Nanobody mutants against a RelE/ParE family toxin

The target is a type II toxin-antitoxin system RelE/ParE family toxin from Bacteroidota; the sequence shown may be one domain of it.

Target sequence: MELKFTQYAIAHLVETVELTFSGATMKKREEVMDRVLEATRRLLEWPNAGQVETWMEGREHIYRRLVVGNFKVIYRVDGETIYITDIFDARQNPGRMKG

Starting nanobody, numbered sequentially along the chain: QVQLQESGGGLVQAGGSLRLSCAASGSIASLYYITWYRQAPGKQREWVATMLFNGIKFYASSVEGRFTLSRDNAKNTVYLQMNSLKPEDTAVYYCNLFSSFKSYWGQGTQVTVSS

Here is the predicted structure of the unmutated complex.
Amino acid sequence: MELKFTQYAIAHLVETVELTFSGATMKKREEVMDRVLEATRRLLEWPNAGQVETWMEGREHIYRRLVVGNFKVIYRVDGETIYITDIFDARQNPGRMKG
Amino acid sequence: QVQLQESGGGLVQAGGSLRLSCAASGSIASLYYITWYRQAPGKQREWVATMLFNGIKFYASSVEGRFTLSRDNAKNTVYLQMNSLKPEDTAVYYCNLFSSFKSYWGQGTQVTVSS
């Protein structure tokens, strides 16, 4: 199993951490980012651990979500590869998800 | 205010190597990441690789295993080591810095891989 991130997912993670933790130290922002990224690595062992994401029903691929604190990680499994397609604050509108 | 300058491009034969540099000047105030993009004539800009502030690196499938990111903190520079180059890697390569909800672009450096 391989884990790959879209550029959009990486950008959105950084932007969300900057926004949500704007008053926190750099160390705290790094810790939050590391926690989210480490949680995504567990998908290499359990690729179907996330729940099916119903907002994306009818897409070419089945998308799943993994919840890490307030963050929602959107991904799909395609053969031997897990594609992380979005990462955002779960308090945000679900319509901001990208597949 | 941040300014970026790419360098290290040039003409190389297929199978060869180049190292691109992205040097940042000015103040980088907070959490950031550096991204390399490339654009061949008549094509859309393509994501190549990203390095986060904490040193975590991501690569596009087309370059993974051939390209390697590194950083020299003393020089405020990120490098893209490009090995096993193919004609398909021919493009203008741009670095982009994202920090504090601002995006900064370099002017680009030409990479040409001959067959």

Every structure and every verdict on binding here is the output of computer prediction; nothing was measured at the bench.

How does the mutant Phe53Ser + Phe98Tyr, with one change in CDR2 and one in CDR3, score against the starting design? It scores far above it and becomes the working design. The starting nanobody has no reliable predicted placement on the target, so its old contacts cannot be read. In the mutant, Ser53 lies lightly against the target's Met26, Glu30 and Met33, while Tyr98 rests on the target's Glu15. Swapping two greasy side chains for more polar ones may suit these acidic surroundings, but the two effects cannot be separated.

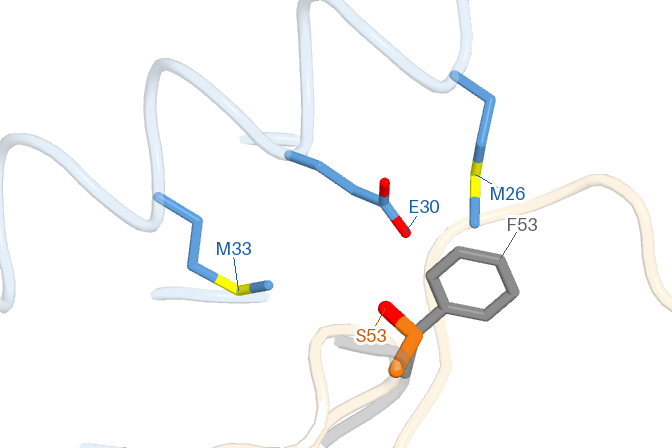
Close-up of Phe53Ser, with the old side chain in gray, the new one in orange and the target's Met26, Glu30 and Met33 in blue. The close-ups each come from a single predicted structure, whose polar contacts are dashed; some don't hold up in repeat predictions, and the text doesn't count them.

Take Tyr98Asn + Phe101Met, both in CDR3: above or below the working design? Below, so the working design stays. Tyr98 had rested on the target's Glu15, and Asn98 finds no lasting partner. Phe101 had covered the target's Glu18 and Leu19; Met101 keeps Leu19 but leans on Glu15 instead of Glu18. The loss of two aromatic rings may matter, though the pair cannot say which counts more.

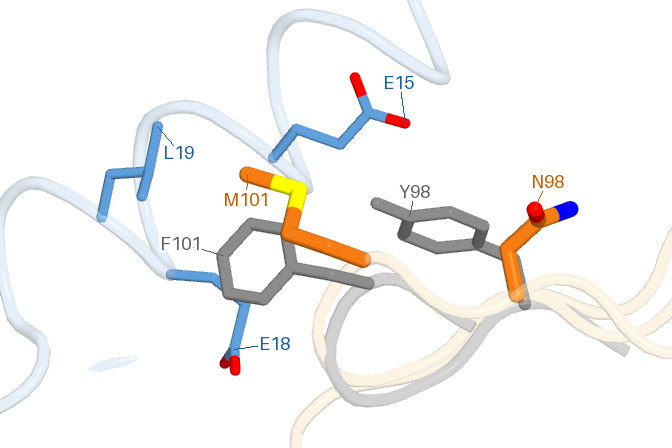
Close-up of Tyr98Asn and Phe101Met, with the target's Glu15, Glu18 and Leu19.

What happens with Tyr98Phe + Phe101Gly, at the same two CDR3 positions? The mutant scores far below the working design and is dropped. The model no longer places it with any confidence, so there are no new contacts to compare. Glycine has no side chain to cover the target's Glu18 and Leu19 as Phe101 did, which is a likely part of the trouble; the share due to losing the hydroxyl of Tyr98 stays unknown.

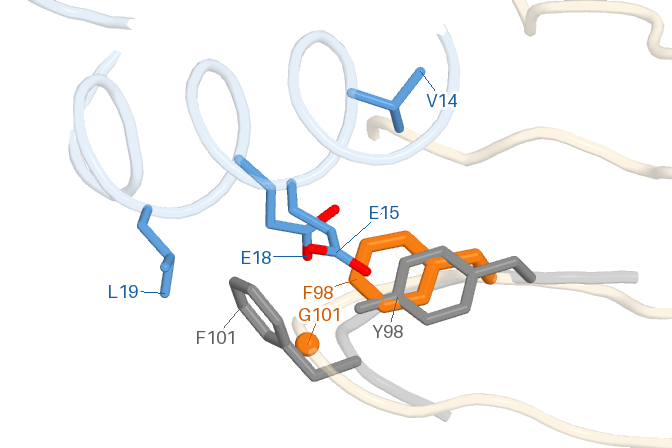
Close-up of Tyr98Phe and Phe101Gly, with the target's Val14, Glu15, Glu18 and Leu19.

And Ala29Leu in CDR1 + Phe58Leu in CDR2? This mutant falls far below the working design, which is kept. Ala29 made only slight contact with the target's Met26 and Arg29, whereas Phe58 lay against the target's Phe5, Ile10 and Leu37. Its ring probably fills that greasy patch better than leucine can, but with no trustworthy pose for the mutant, and two mutations at once, this remains a guess.

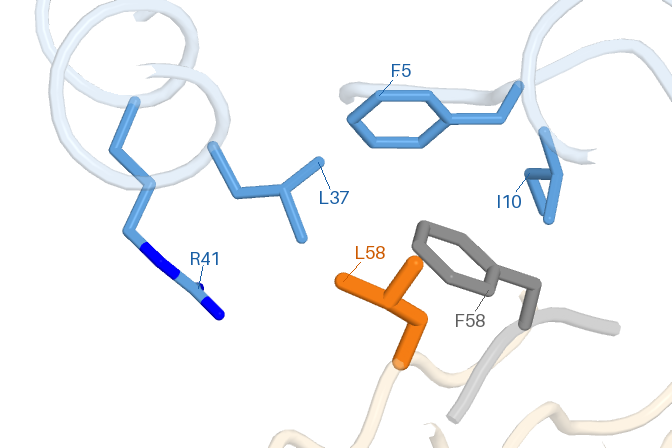
Close-up of Phe58Leu, with the target's Phe5, Ile10, Leu37 and Arg41.

Phe101Ile changes a single CDR3 residue; where does it land? It scores below the working design and is not kept. Ile101 still covers the target's Leu19 but gives up Glu18, and elsewhere the binder's Leu31 comes away from the target's Met26. The smaller, non-aromatic side chain probably covers less of the helix.

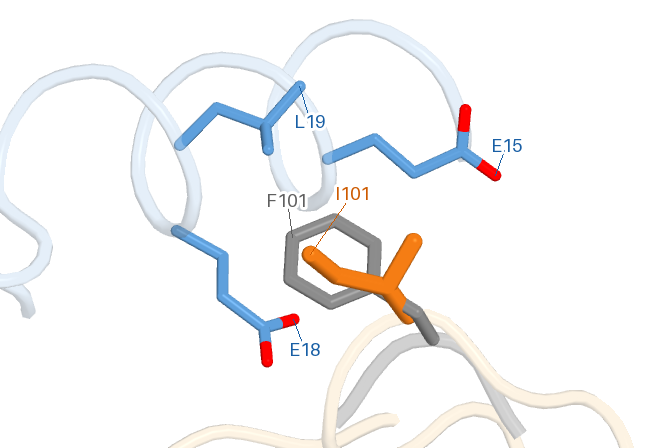
Close-up of Phe101Ile, with the target's Glu15, Glu18 and Leu19.

Would Phe101Val do any differently? It too scores below, and the working design stands. Val101 loses the side-chain packing on the target's Glu18 and Leu19, leaving a hydrogen bond from its own backbone to Glu18. Ser53 gains a hydrogen bond to the target's Glu30, yet that does not lift the score. Valine is likely too short to replace the ring.

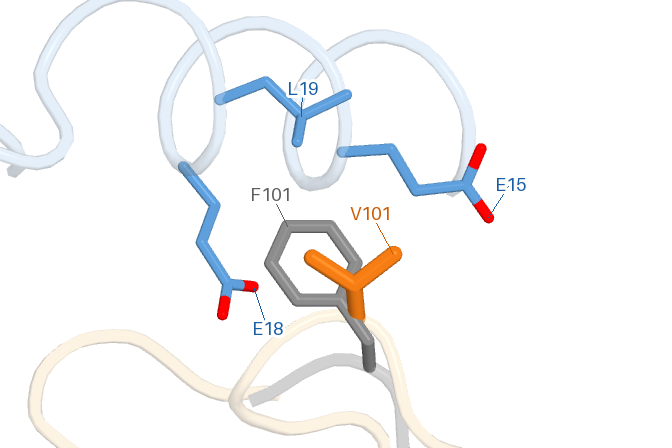
Close-up of Phe101Val, with the target's Glu15, Glu18 and Leu19.

Next, Tyr33Ser in CDR1 + Tyr98Met in CDR3: better or worse? The mutant scores below the working design and goes no further. Tyr33 had packed against the target's Ala11 and Val14, and Ser33 only grazes Val14. At position 98, firm contact with the target's Glu15 becomes slight. Both positions lose aromatic surface, a plausible reason for the drop, but neither can be blamed alone.

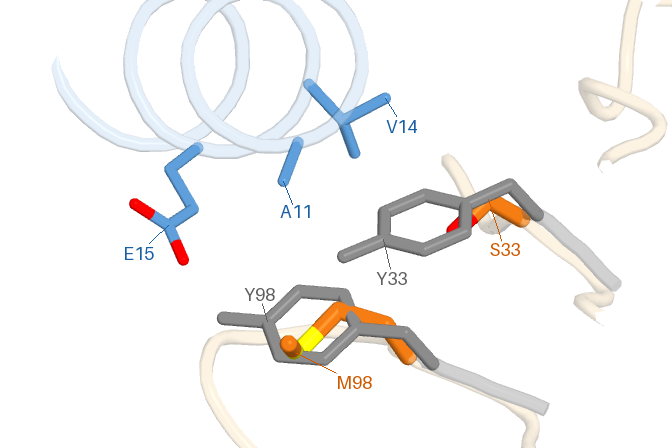
Close-up of Tyr33Ser and Tyr98Met, with the target's Ala11, Val14 and Glu15.

How does Leu31Asp in CDR1 + Phe101Ile in CDR3 compare? It scores about level with the working design, which is retained. Leu31 had packed on the target's Val14, Val17, Glu18, Met26 and Met33, with a backbone hydrogen bond to Glu18; Asp31 and Ile101 both lack steady contacts. The mutant is docked in a different pose, so the residue-by-residue comparison does not explain why the score holds.

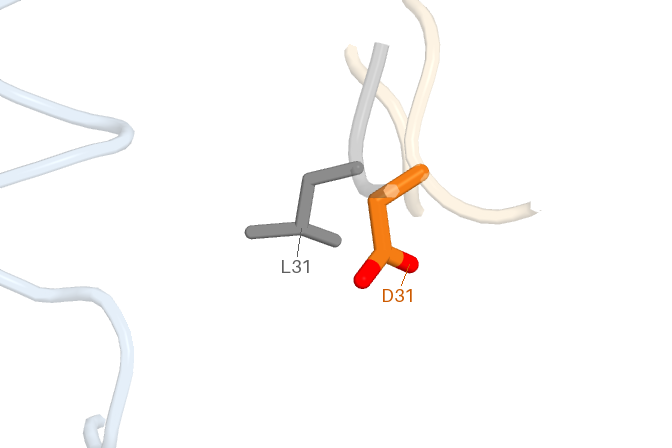
Close-up of Leu31Asp, with the old binder laid onto the new pose and no target residue close enough to be drawn.

What of Tyr33Met in CDR1 + Phe58Leu in CDR2? Far below the working design, and so set aside. Tyr33 sat on the target's Ala11 and Val14, and Phe58 on its Phe5, Ile10 and Leu37. The mutant has no dependable pose. Both mutations replace a ring with a flexible or smaller greasy chain, which may leave this patch poorly filled, but their effects are tangled together.

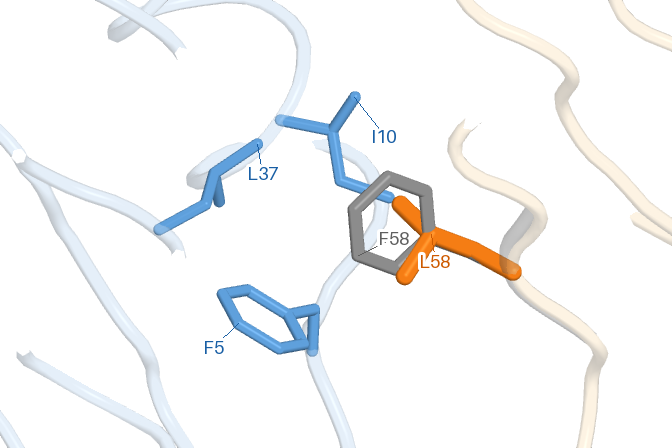
Close-up of Phe58Leu, with the mutant laid onto the earlier design's pose and the target's Phe5, Ile10 and Leu37.

Does Ser53Glu in CDR2 + Phe101Tyr in CDR3 rise or fall? It falls far below the working design, which carries on unchanged. Ser53 lay lightly beside the target's Met26, Glu30 and Met33, and a negative Glu53 would probably be repelled by Glu30. Phe101 had packed on Glu18 and Leu19. No confident placement survives, and the part played by Tyr101 cannot be told apart.

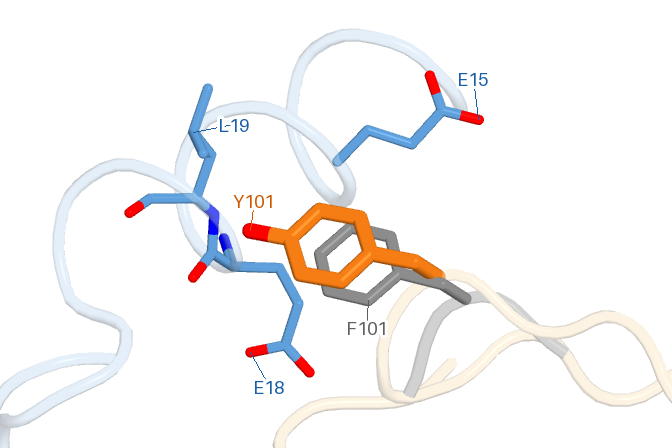
Close-up of Phe101Tyr, with the target's Glu15, Glu18 and Leu19.

Now Phe101Trp alone, a larger aromatic in CDR3: which way does it go? It scores below, and the working design remains. Trp101 still packs on the target's Leu19 but trades Glu18 for Glu15. So similar a set of contacts does not explain the drop; the extra bulk may simply fit less well.

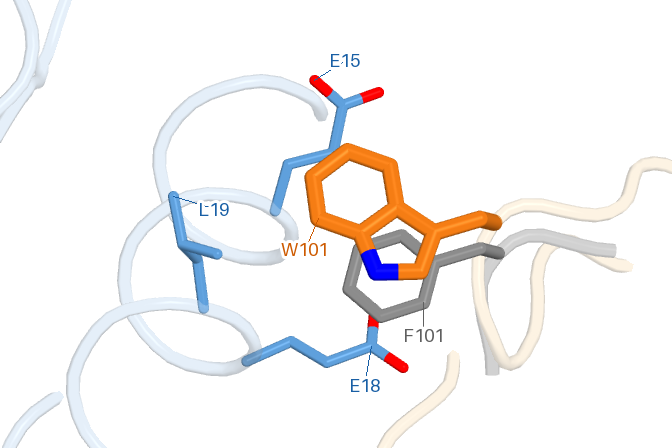
Close-up of Phe101Trp, with the target's Glu15, Glu18 and Leu19.

Try Tyr32Ser in CDR1 + Ile56Trp in CDR2: up or down? Up: it scores above and is the new working design. Position 32 has no steady contact before or after. Ile56 touched only the target's Leu37, while Trp56 packs on Leu37, Glu38 and Arg41 and hydrogen-bonds to Asp34. Asn54 loses its own bond to Asp34, but Leu52 gains Ile10 and Phe101 gains Glu15. The broad, polar-edged ring is the likelier source of the gain, though the mutations were never split.

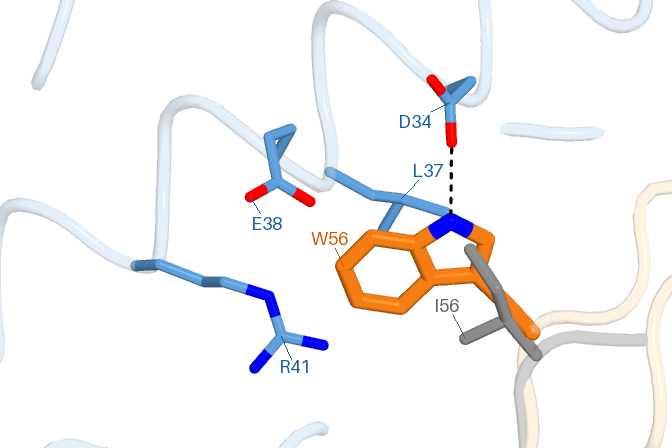
Close-up of Ile56Trp, with the target's Asp34, Leu37, Glu38 and Arg41.

Ser100Arg puts a positive charge in CDR3; what follows? The mutant scores above and becomes the working design. Ser100 had no steady partner, and Arg100 makes slight contact with the target's Glu18, where opposite charges may help. Ser53 now packs on the target's Glu30 and Ser61 hydrogen-bonds to its Lys4, while Leu31 gives up Val17, Glu18 and Met33.

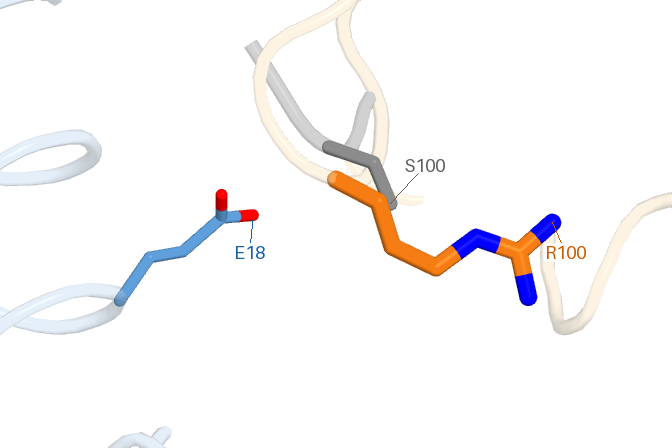
Close-up of Ser100Arg, with the target's Glu18.

Next door in CDR3, what does Ser99Gly do? Very little: it scores about level, and the working design is kept. Ser99 had no lasting contact, and Gly99 just brushes the target's Glu18. Arg100 gains a backbone hydrogen bond to Glu18, without a clear change in score.

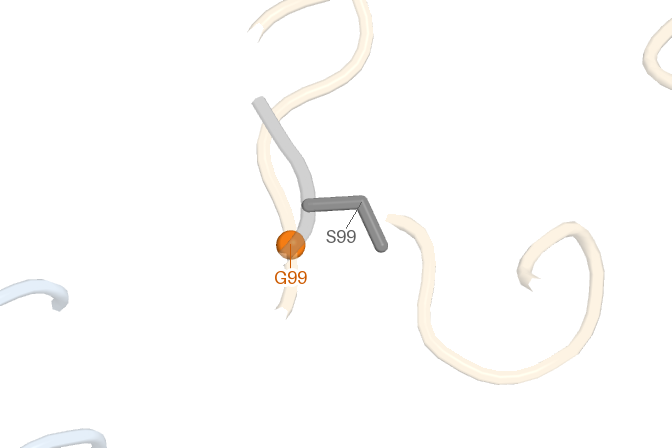
Close-up of Ser99Gly, with no target residue close enough to be drawn.

How does Thr50Phe, in CDR2, fare? It scores far below the working design and is rejected. Thr50 only skims the target's Ile10, and the mutant has no believable pose. The large ring is probably too big for the space there.

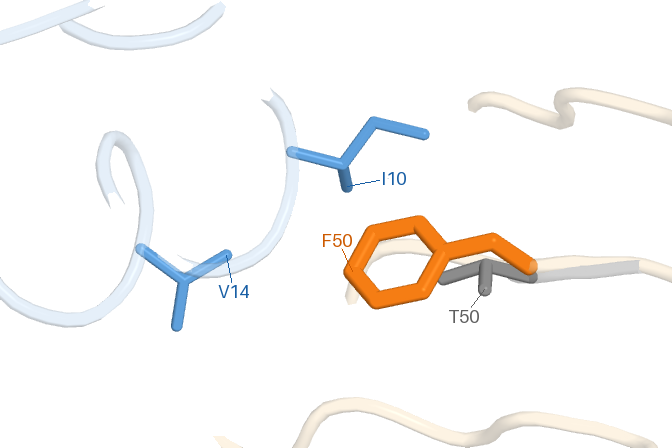
Close-up of Thr50Phe, with the mutant laid onto the earlier design's pose and the target's Ile10 and Val14.

Does Thr50Tyr, a ring with a hydroxyl, change the answer? No; it also lands far below, and the working design holds. Again the light touch on the target's Ile10 gives way to no reliable placement. Size is the likely problem, since the added polar group brings no rescue.

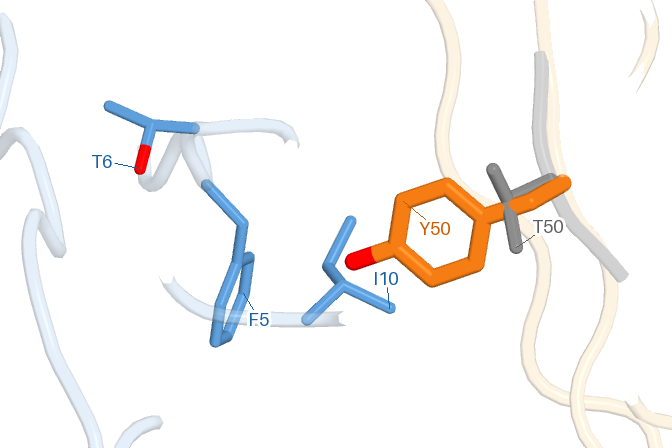
Close-up of Thr50Tyr, with the mutant laid onto the earlier design's pose and the target's Phe5, Thr6 and Ile10.

Ser53His revisits CDR2; is it above or below? Below, so Ser53 stays. His53 keeps the hydrogen bond to the target's Glu30 but loses the packing on it. Leu31 gains the target's Arg29, and Ser61 loses its bond to Lys4. The bulkier ring may sit less snugly than serine.

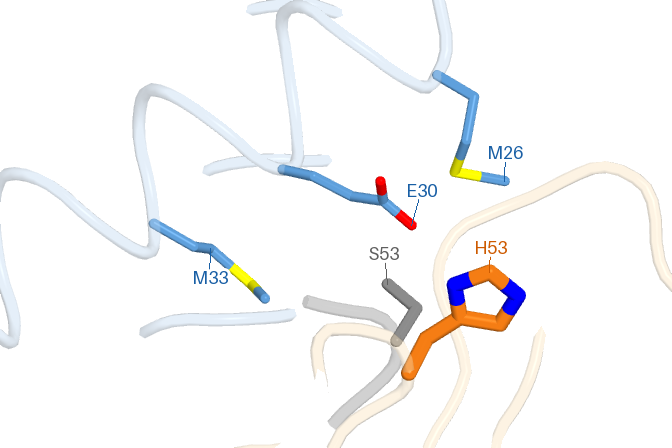
Close-up of Ser53His, with the target's Met26, Glu30 and Met33.

What does Leu31Phe do in CDR1? It scores above and is carried forward as the working design. Leu31 no longer had a steady contact by this stage, and Phe31 only grazes the target's Met26. Asn54 gains a side-chain hydrogen bond to the backbone of the target's Glu30 and Tyr98 packs on Glu15, while Ser61 loses Lys4. The gain may therefore be largely indirect.

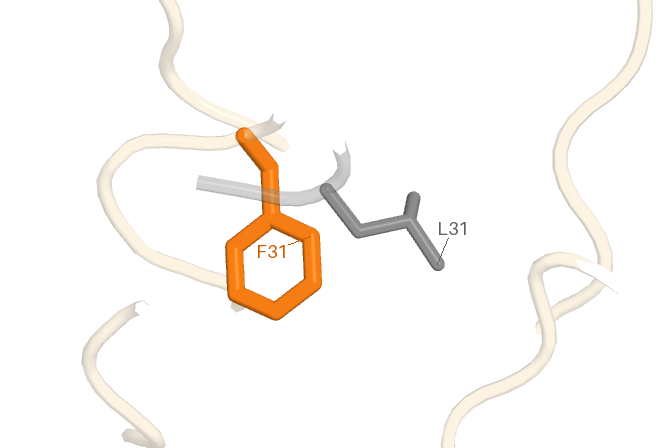
Close-up of Leu31Phe, with no target residue close enough to be drawn.

And Ala29Ser in CDR1 + Ser99Gly in CDR3? The mutant scores about level, so the working design is unchanged. Ser29 has no steady contact, as Ala29 had none, and Gly99 lightly touches the target's Glu18. Tyr98 gains packing and a hydrogen bond to Glu18, and Phe101 a backbone hydrogen bond to it. Why these extras do not raise the score is not clear from the contacts.

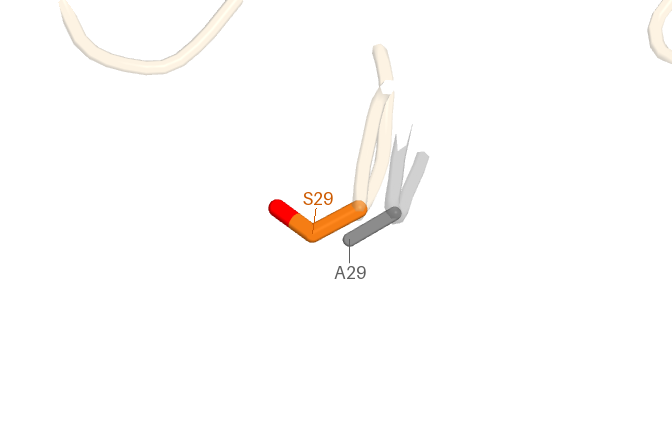
Close-up of Ala29Ser, with no target residue close enough to be drawn.

The best design overall is thus the one completed by Leu31Phe. It scores far above the starting nanobody and has a confident predicted interface.

Final design: QVQLQESGGGLVQAGGSLRLSCAASGSIASFSYITWYRQAPGKQREWVATMLSNGWKFYASSVEGRFTLSRDNAKNTVYLQMNSLKPEDTAVYYCNLYSRFKSYWGQGTQVTVSS

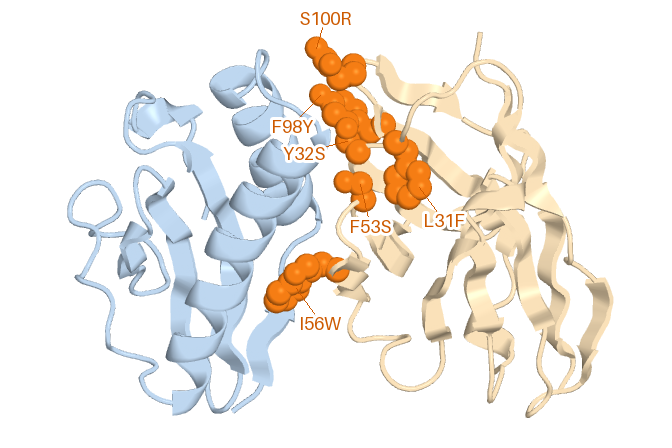
The whole final complex, with the target in pale blue, the binder in pale orange and the side chains that differ from the start as orange spheres.

What does this target want from a binder? Its predicted site is a helical surface where greasy patches sit among acidic residues, and the predictions favor aromatic rings on the first and small or polar groups near the second. Phe101, over the target's Glu18 and Leu19, is the best-tested position: isoleucine, valine and tryptophan each score lower alone. Isoleucine came out level only beside Leu31Asp, in a different pose. Phe58, on Phe5, Ile10 and Leu37, and Tyr33, on Ala11 and Val14, also look worth keeping, but were changed only in pairs. So was Tyr98, beside Val14 and Glu15.

Trp56 suits the stretch from Asp34 to Arg41, with the caution that it arrived together with Tyr32Ser. Position 53 favors a small polar serine that can hydrogen-bond to Glu30; histidine scores lower, and glutamate fell far in a pair, so added negative charge there is best avoided. Thr50 should stay small, since both large rings fail badly in the predictions. Arg100 and Phe31 each help alone, though through slight contacts, and Arg100 also lies near the target's Arg29, a like charge that may limit its benefit. Position 99 tolerates glycine without gain.